Designing a minibinder for a tetratricopeptide repeat protein

The target was a tetratricopeptide repeat protein from Nostocales.

Target sequence: MRPYIEPNNAYAYVGRGAASLFLEQYQAAKTDLDKALEITPNIACAHFFRGLTNYFLKDKQGAIADLQKASALFKLEGELEFAQKADNAIQKIQDS

Starting binder: MKTEKEIILERQKERAKEIKKQFDRLIEEDDGYFTEERRELLEEIWGILADDTAEYFELLKEQ

Modelled complex:
């Protein structure tokens, strides 16, 4: 098992994608987060950030799918506070 | 006419630009490892986005 040894740049793409998301550069964020998940498919925070990105790109169903994946992955990792953040985001999107 | 919230968001945007540049460099270096320094950068931007003021700003505008 190699949680700290990643194929080249997956987590760097997550970091750049997250920064782009905060800068409201949603398409750039999507491109980087797609690349990260192509390299390493089960990165919980990448799914979380891509879910938010998809929401702002008006892809409500894609947002919910990614946030559900993030919640499940966070639960498997024992990161229950982050899982709750993903679940809260899902609820907010469903209520919008 | 900048509020305190707008000042905080502007500071966070400048910080996110710097973090983005650092990840640009890390992608170029192609060293194959996710080191502790890279984890710290990721946790920094994660903290910005996970904070109620940073992450949910756009979601809150819809209310």
């Amino acid at each position: 098992m190699r949680p700290y040894i990643e194929p080249n740049n997956a987590y760097a793409y997550v970091g750049r994608g997250a920064a782009s998301l905060f800068l409201e550069q949603y398409q750039a964020a999507k491109t980087d987060l797609d690349k990260a998940l192509e390299i390493t498919p089960n990165i919980a925070c990448a799914h979380f950030f891509r879910g938010l990105t998809n929401y702002f790109l008006k892809d409500k169903q894609g947002a919910i799918a990614d946030l559900q994946k993030a919640s499940a992955l966070f639960k498997l990792e024992g990161e229950l506070e982050f899982a709750q953040k993903a679940d809260n985001a899902i609820q907010k999107i469903q209520d919008s | 006419m900048k509020t305190e919230k707008e000042i905080i968001l502007e500071r966070q945007k400048e910080r996110a630009k710097e973090i983005k540049k650092q990840f640009d460099r890390l992608i170029e270096e192609d060293d194959g490892y996710f080191t502790e320094e890279r984890r710290e950068l990721l946790e920094e931007i994660w903290g910005i986005l996970a904070d109620d003021t940073a992450e949910y700003f756009e979601l809150l505008k819809e209310q």

All structures and outcomes here were computed rather than measured, and may not reflect real binding.

1. The first step swapped the binder's Phe23 to Met and Arg39 to Gln. Phe23, in helix 1, lay against the target's Ala12, Gly15 and Arg16, while Arg39, in helix 2, had no steady partner. Together, the swaps had little effect on predicted binding. The pose shifted, but Met23 covered the same patch and Gln39 only grazed target Tyr11, suggesting that a flexible nonpolar chain could replace the ring. Neither swap was kept.

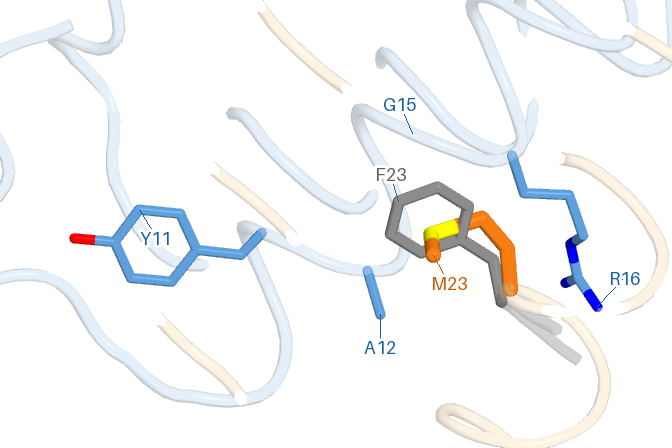
Phe23 to Met, with the old side chain in gray, the new one in orange, and target Tyr11, Ala12, Gly15 and Arg16 in blue. In every panel, a dashed line is a polar contact in that particular model; some don't hold up in repeat predictions, and the text doesn't count them.

2. Let's talk about Leu49 to Ile and Leu60 to Phe. Leu49, in binder helix 2, rested on the target's Ala18, Phe22 and Phe49, and Leu60, in helix 3, just reached target Lys92. The pair helped predicted binding and was carried forward. Ile49 kept the same partners, and Phe60 settled against target Phe56. Either the new aromatic contact or a better fit at position 49 could have been responsible.

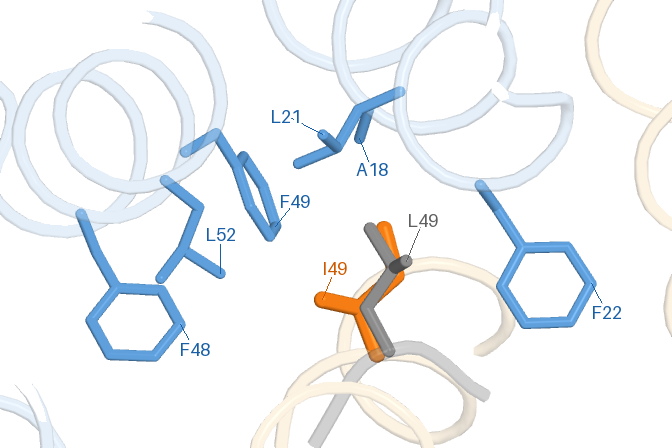
Leu49 to Ile among target Ala18, Leu21, Phe22, Phe48, Phe49 and Leu52.

3. Next came Tyr33 to Glu and Asp51 to Gly, at binder loop positions that brushed the target's Pro3 and Lys85, respectively. Introduced into the best design so far, they produced a gain in modelled binding, and both stayed. Glu33 only skimmed target Asn8, but the Gly51 backbone formed a hydrogen bond with Lys85. Glycine's flexibility may have let the loop settle, though its contribution was not isolated.

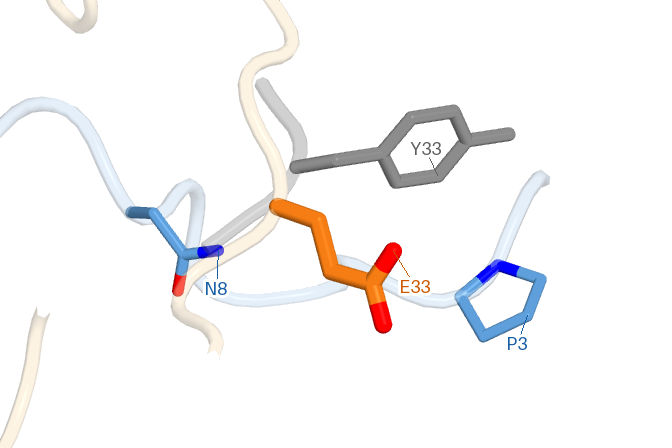
Tyr33 to Glu near target Pro3 and Asn8.

4. The binder was then modified through Gln12 to Lys and Ile49 back to Leu. Gln12, in helix 1, touched target Phe22, while Ile49 now met target Ala18, Leu21, Phe22 and Phe49. Predicted affinity fell, and the pair was dropped. Both new residues kept those partners, but binder Gly51 lost its hydrogen bond. Alongside step 2, this hinted that isoleucine's shape suited the patch better, although Lys12 could equally have been the cause.

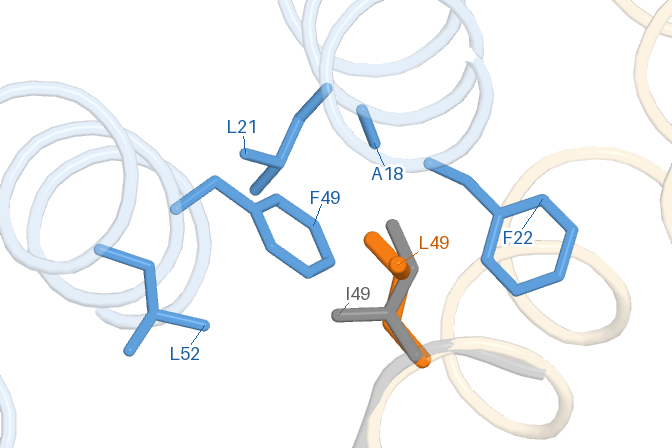
Ile49 to Leu among target Ala18, Leu21, Phe22, Phe49 and Leu52.

5. Gly32 to Glu changed a binder loop residue that lightly touched target Asn8. This variant was predicted to bind about as well as the best design so far, and was not kept. Glu32 found no lasting partner, so its charge probably added little. Elsewhere, binder Arg38 gained packing against target Tyr11 and Ala12, while some helix 3 contacts came and went.

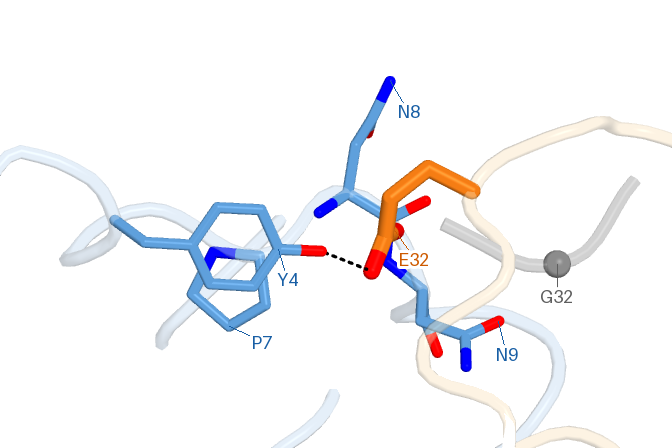
Gly32 to Glu near target Tyr4, Pro7, Asn8 and Asn9.

6. Phe57 to Met replaced a ring in binder helix 3 that leaned on the target's Leu52, Tyr55, Ala89 and Lys92. The prediction was that binding stayed roughly unchanged, so Phe57 remained. Methionine held those partners and added target Ile93, and binder Thr53 and Tyr56 picked up contacts too. This surface seemed content with either nonpolar side chain, and the extra contacts brought no clear benefit.

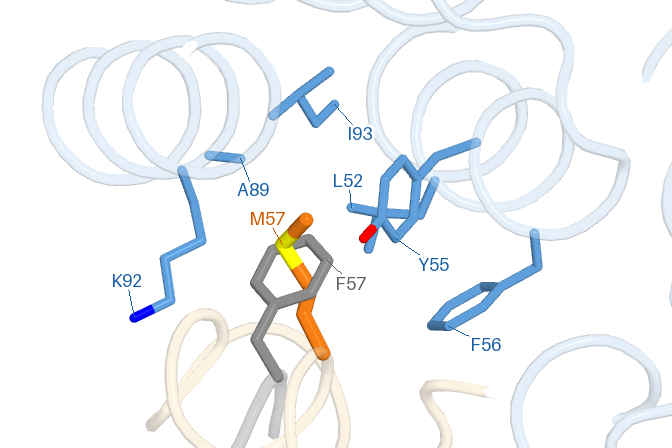
Phe57 to Met among target Leu52, Tyr55, Phe56, Ala89, Lys92 and Ile93.

7. Ile45 to Phe altered a residue in binder helix 2 that sat on the target's Ala18 and Ala19. When introduced, the swap greatly impaired predicted binding, and it was discarded. Phe45 made no stable contact with the target, and the losses spread, including the hydrogen bond from binder Lys20 to target Gln25. Alanines allow helices to approach closely, so there was probably no room for a bulky, rigid ring.

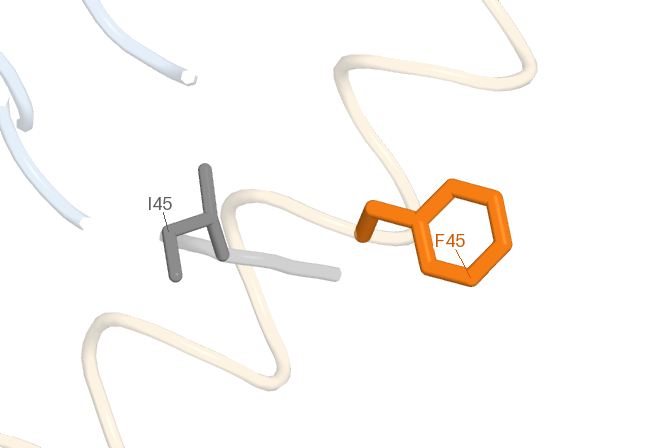
Ile45 to Phe, with the old binder laid onto the new pose and no target residue close enough to draw.

8. Consider Glu33 back to Tyr, together with Thr53 to Asn. In the binder's loops, Glu33 grazed target Asn8, and Thr53 brushed target Lys85 and Ala89. The pair hardly changed computed binding and was set aside. Tyr33 just reached target Arg2, Asn53 had no steady partner, and binder Gly51 lost its hydrogen bond. Neither that bond nor the glutamate from step 3 therefore looked essential.

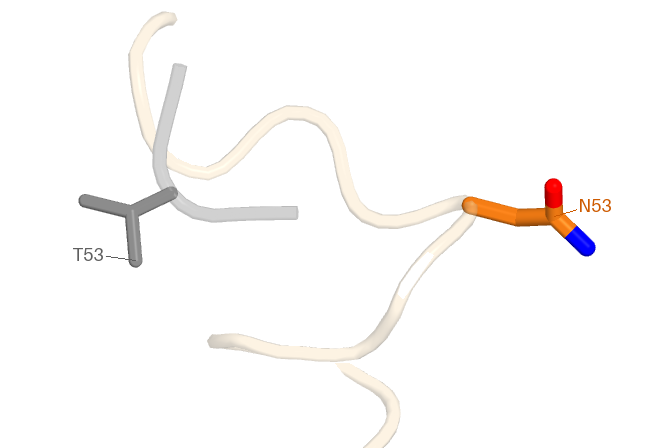
Thr53 to Asn, with the old binder overlaid on the new pose and no target residue near enough to show.

9. Lys61 to Tyr changed a residue in binder helix 3 that made glancing contact with target Tyr55. Introduced into the best design so far, it produced no net change in predicted binding and was not retained. The tyrosine only skimmed target Lys92, presumably burying too little of its ring to matter.

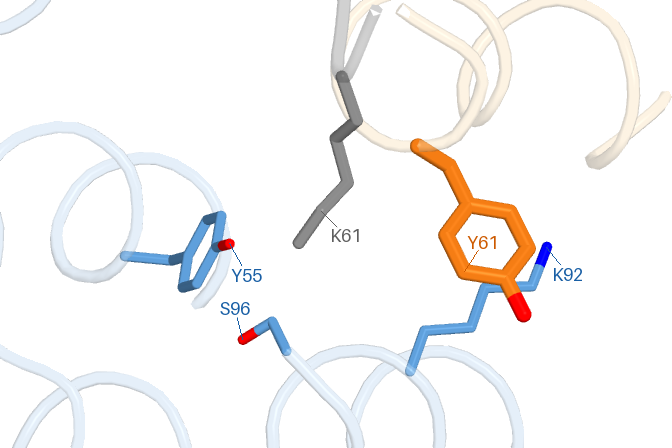
Lys61 to Tyr near target Tyr55, Lys92 and Ser96.

10. Lys13 to Glu modified binder helix 1, where the lysine lay along the target's Phe22 and Leu23. Modelled affinity fell, so Lys13 stayed. Glu13 kept Phe22 but lost Leu23, and the binder's Gly51 hydrogen bond disappeared. In the starting design, Lys13 had formed a salt bridge with target Glu24, so repulsion between neighbouring glutamates may have added to the cost of the lost packing.

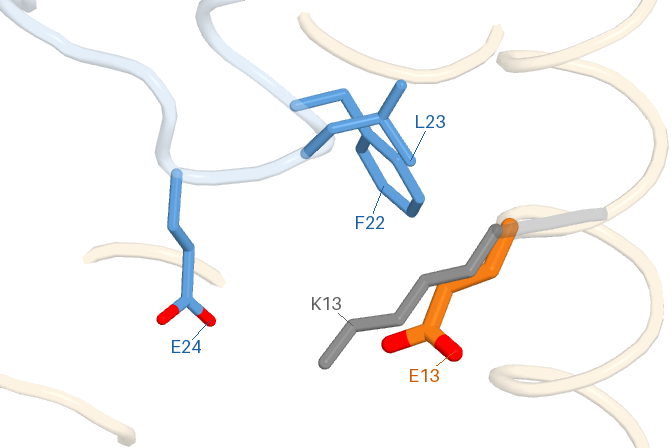
Lys13 to Glu beside target Phe22, Leu23 and Glu24.

11. Arg38 to Val replaced a residue in binder helix 2 that had no consistent contact with the target. The variant was a stronger predicted binder and became the best design so far. Val38 nestled against target Tyr11 and Ala12, although binder Phe34 stopped packing against target Asn8 and binder Ile49 left target Leu21. A compact nonpolar side chain probably suited this ring and methyl group better than a long, charged one.

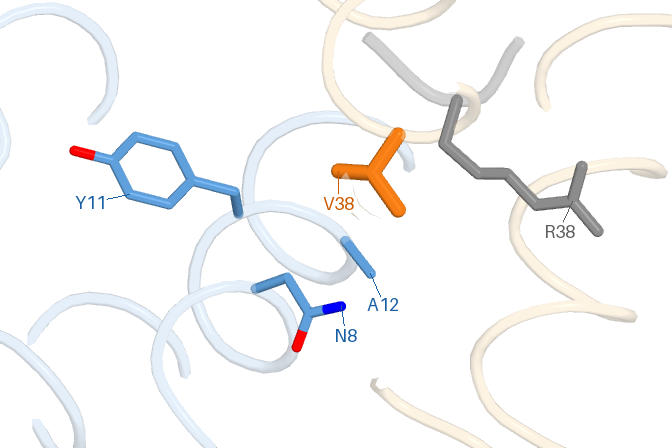
Arg38 to Val beside target Asn8, Tyr11 and Ala12.

12. Asp31 to Gly and Asp52 to Pro removed negative charges from the binder's loops. Asp31 had no steady partner, and Asp52 grazed target Lys85. The prediction left binding about where it was, and neither swap was adopted at this step. The Gly31 backbone made a hydrogen bond to target Asn9, while Pro52 made no lasting contact. Their effects may have been small, or may have cancelled.

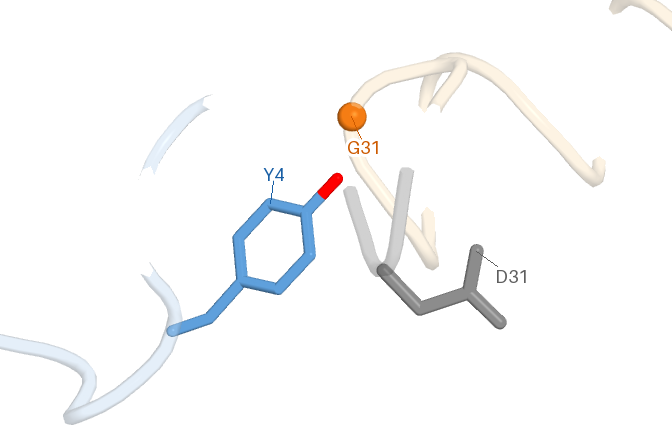
Asp31 to Gly near target Tyr4, with the old binder laid onto the new pose.

13. Phe57 to Leu returned to binder helix 3, where the ring now rested on target Phe22. When introduced, it had no clear effect on expected binding and was not kept. Leu57 met the target's Tyr55, Phe56, Ala89 and Lys92, while binder Thr53 gained target Phe48 and Leu52. As with methionine, the position appeared to tolerate a different nonpolar shape, perhaps because this helix could rearrange.

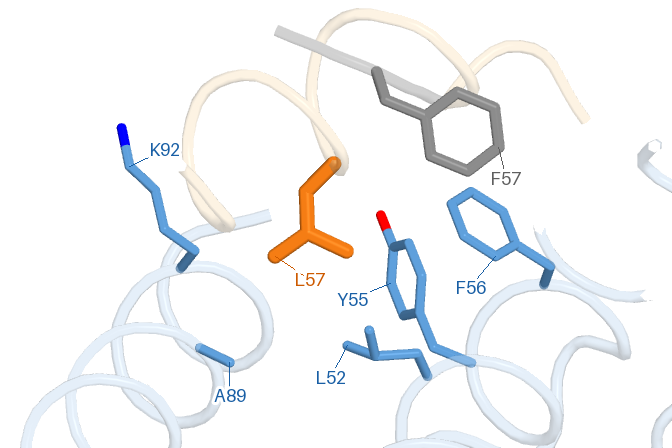
Phe57 to Leu among target Leu52, Tyr55, Phe56, Ala89 and Lys92, with the old binder overlaid on the new pose.

14. Let's turn to Ala16 to Met and Ile49 to His. Ala16, in binder helix 1, touched target Phe22 and Leu23, and Ile49 lay on target Ala18, Phe22 and Phe49. The pair hurt predicted binding and was dropped. Met16 added target Ala19, and His49 added target Leu21 and a hydrogen bond to the Ala18 backbone. However, binder Ile45 slipped off target Ala18 and Ala19. Crowding by methionine or the cost of burying a polar histidine could each have outweighed the gains.

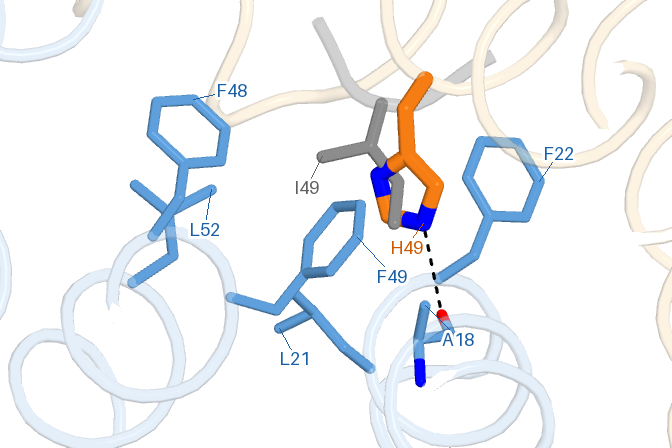
Ile49 to His among target Ala18, Leu21, Phe22, Phe48, Phe49 and Leu52.

15. This step combined Asp31 to Gly with Lys61 to Leu. Binder Asp31 still lacked a steady partner, while Lys61 now formed a salt bridge with target Glu24. Introduced into the best design so far, the swaps produced a gain in predicted binding and were carried forward. Gly31 made no stable contact, but Leu61 rested on target Asn88. Binder Phe57 gained target Phe48 and Lys85, and binder Phe60 gained target Leu52, while binder Lys13 let go of target Phe22 and Glu24. Better seating of helix 3 was a plausible reason, though neither swap was tested alone.

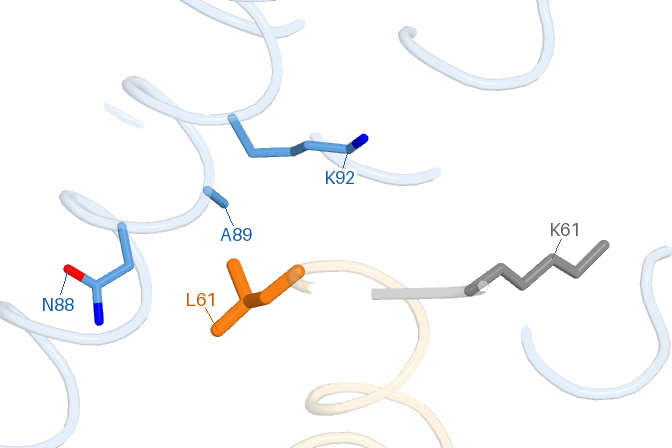
Lys61 to Leu beside target Asn88, Ala89 and Lys92, with the old binder laid onto the new pose.

16. The binder was next modified through Phe23 to Leu, where the ring still covered target Ala12, Gly15 and Arg16. Computed affinity held steady, and Phe23 remained. Leucine reached the same residues, although binder Lys20 lost touch with target Ala19. A smaller nonpolar side chain was apparently enough for this patch.

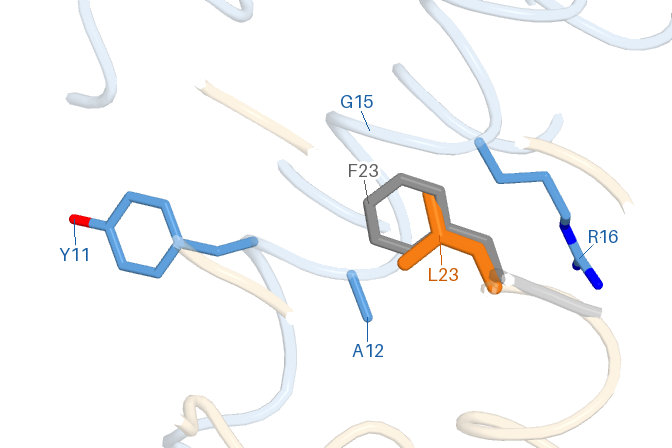
Phe23 to Leu beside target Tyr11, Ala12, Gly15 and Arg16.

17. Phe23 to Met was then tried alone, replacing the same binder ring over target Ala12, Gly15 and Arg16. The variant was predicted to be about equally effective, and was not kept. Methionine preserved those contacts, supporting the idea that nonpolar coverage mattered more here than aromatic character.

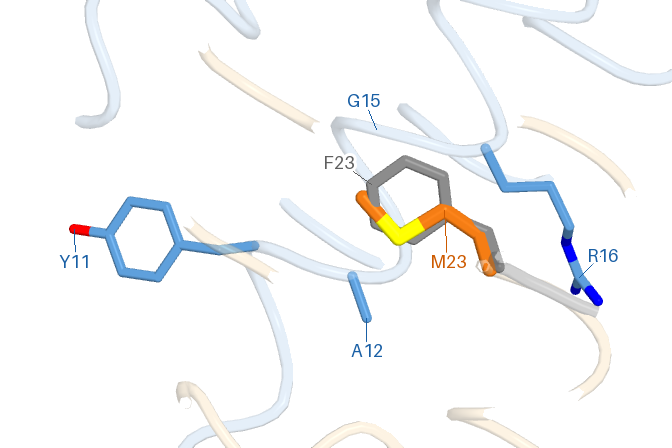
Phe23 to Met beside target Tyr11, Ala12, Gly15 and Arg16.

18. Gln12 to Glu put a negative charge on a residue in binder helix 1 that leaned on target Phe22. The prediction was that it strengthened binding, and it was kept. Glu12 stayed on Phe22, while in binder helix 3, Leu61 gained packing against target Lys92 and Phe60 gained a backbone hydrogen bond with it. The local contacts did not explain the result, though a small adjustment of the whole binder may have contributed.

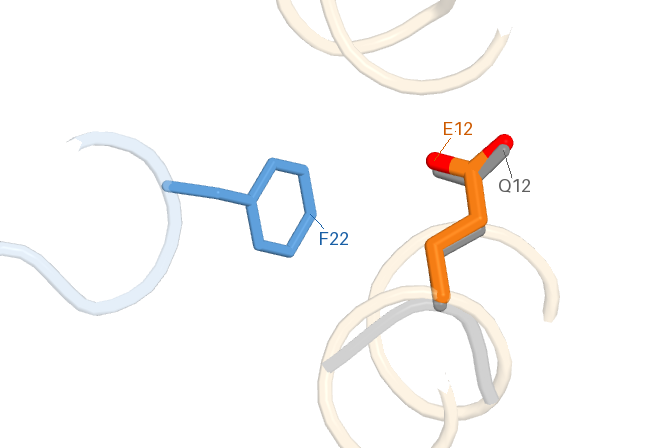
Gln12 to Glu beside target Phe22.

The best design overall came from step 18 and was predicted to bind far better than the start, with a confidently modelled interface. It carried Gln12 to Glu, Asp31 to Gly, Tyr33 to Glu, Arg38 to Val, Leu49 to Ile, Asp51 to Gly, Leu60 to Phe and Lys61 to Leu.

Final binder: MKTEKEIILEREKERAKEIKKQFDRLIEEDGGEFTEEVRELLEEIWGIIAGDTAEYFELFLEQ

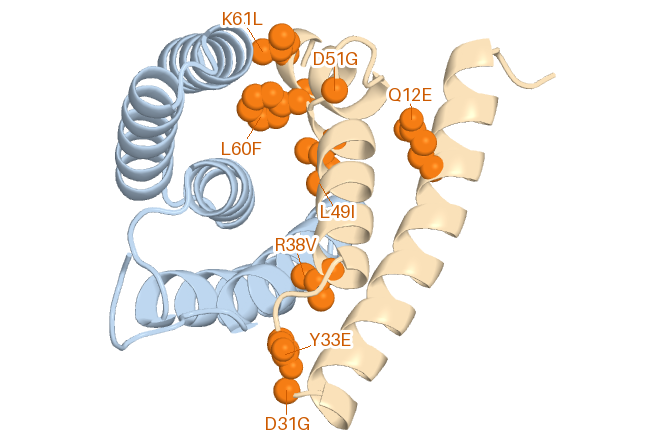
The final complex, with the target in pale blue, the binder in pale orange, and side chains that differ from the start as orange spheres.

Against this target, the predictions favored a closely fitted nonpolar face on binder helix 2. Val38 and Leu42 covered target Tyr11, Ile45 sat on target Ala18 and Ala19, and Ile49 met target Ala18, Phe22 and Phe49. Binder Trp46, never varied, lay among the target's Phe48, Phe49, Phe74 and Phe82. On helix 3, nonpolar residues at 57, 60 and 61 extended that face toward target Ala89 and Lys92, with Phe, Met or Leu acceptable at 57.

On binder helix 1, they favored Glu at 12 and Lys over Glu at 13, and accepted Phe, Met or Leu at 23. The untested Asp24 held a salt bridge with target Arg16. Glycines at binder loop positions 31 and 51 accompanied predicted gains, but only alongside other swaps.

The predictions argued most strongly against a bulky ring at binder position 45, and also against a negative charge at 13 and the pairings of Met16 with His49 and Lys12 with Leu49. Overall, they seemed to reward side chains that fitted the target's nonpolar surface without disturbing the packing already there.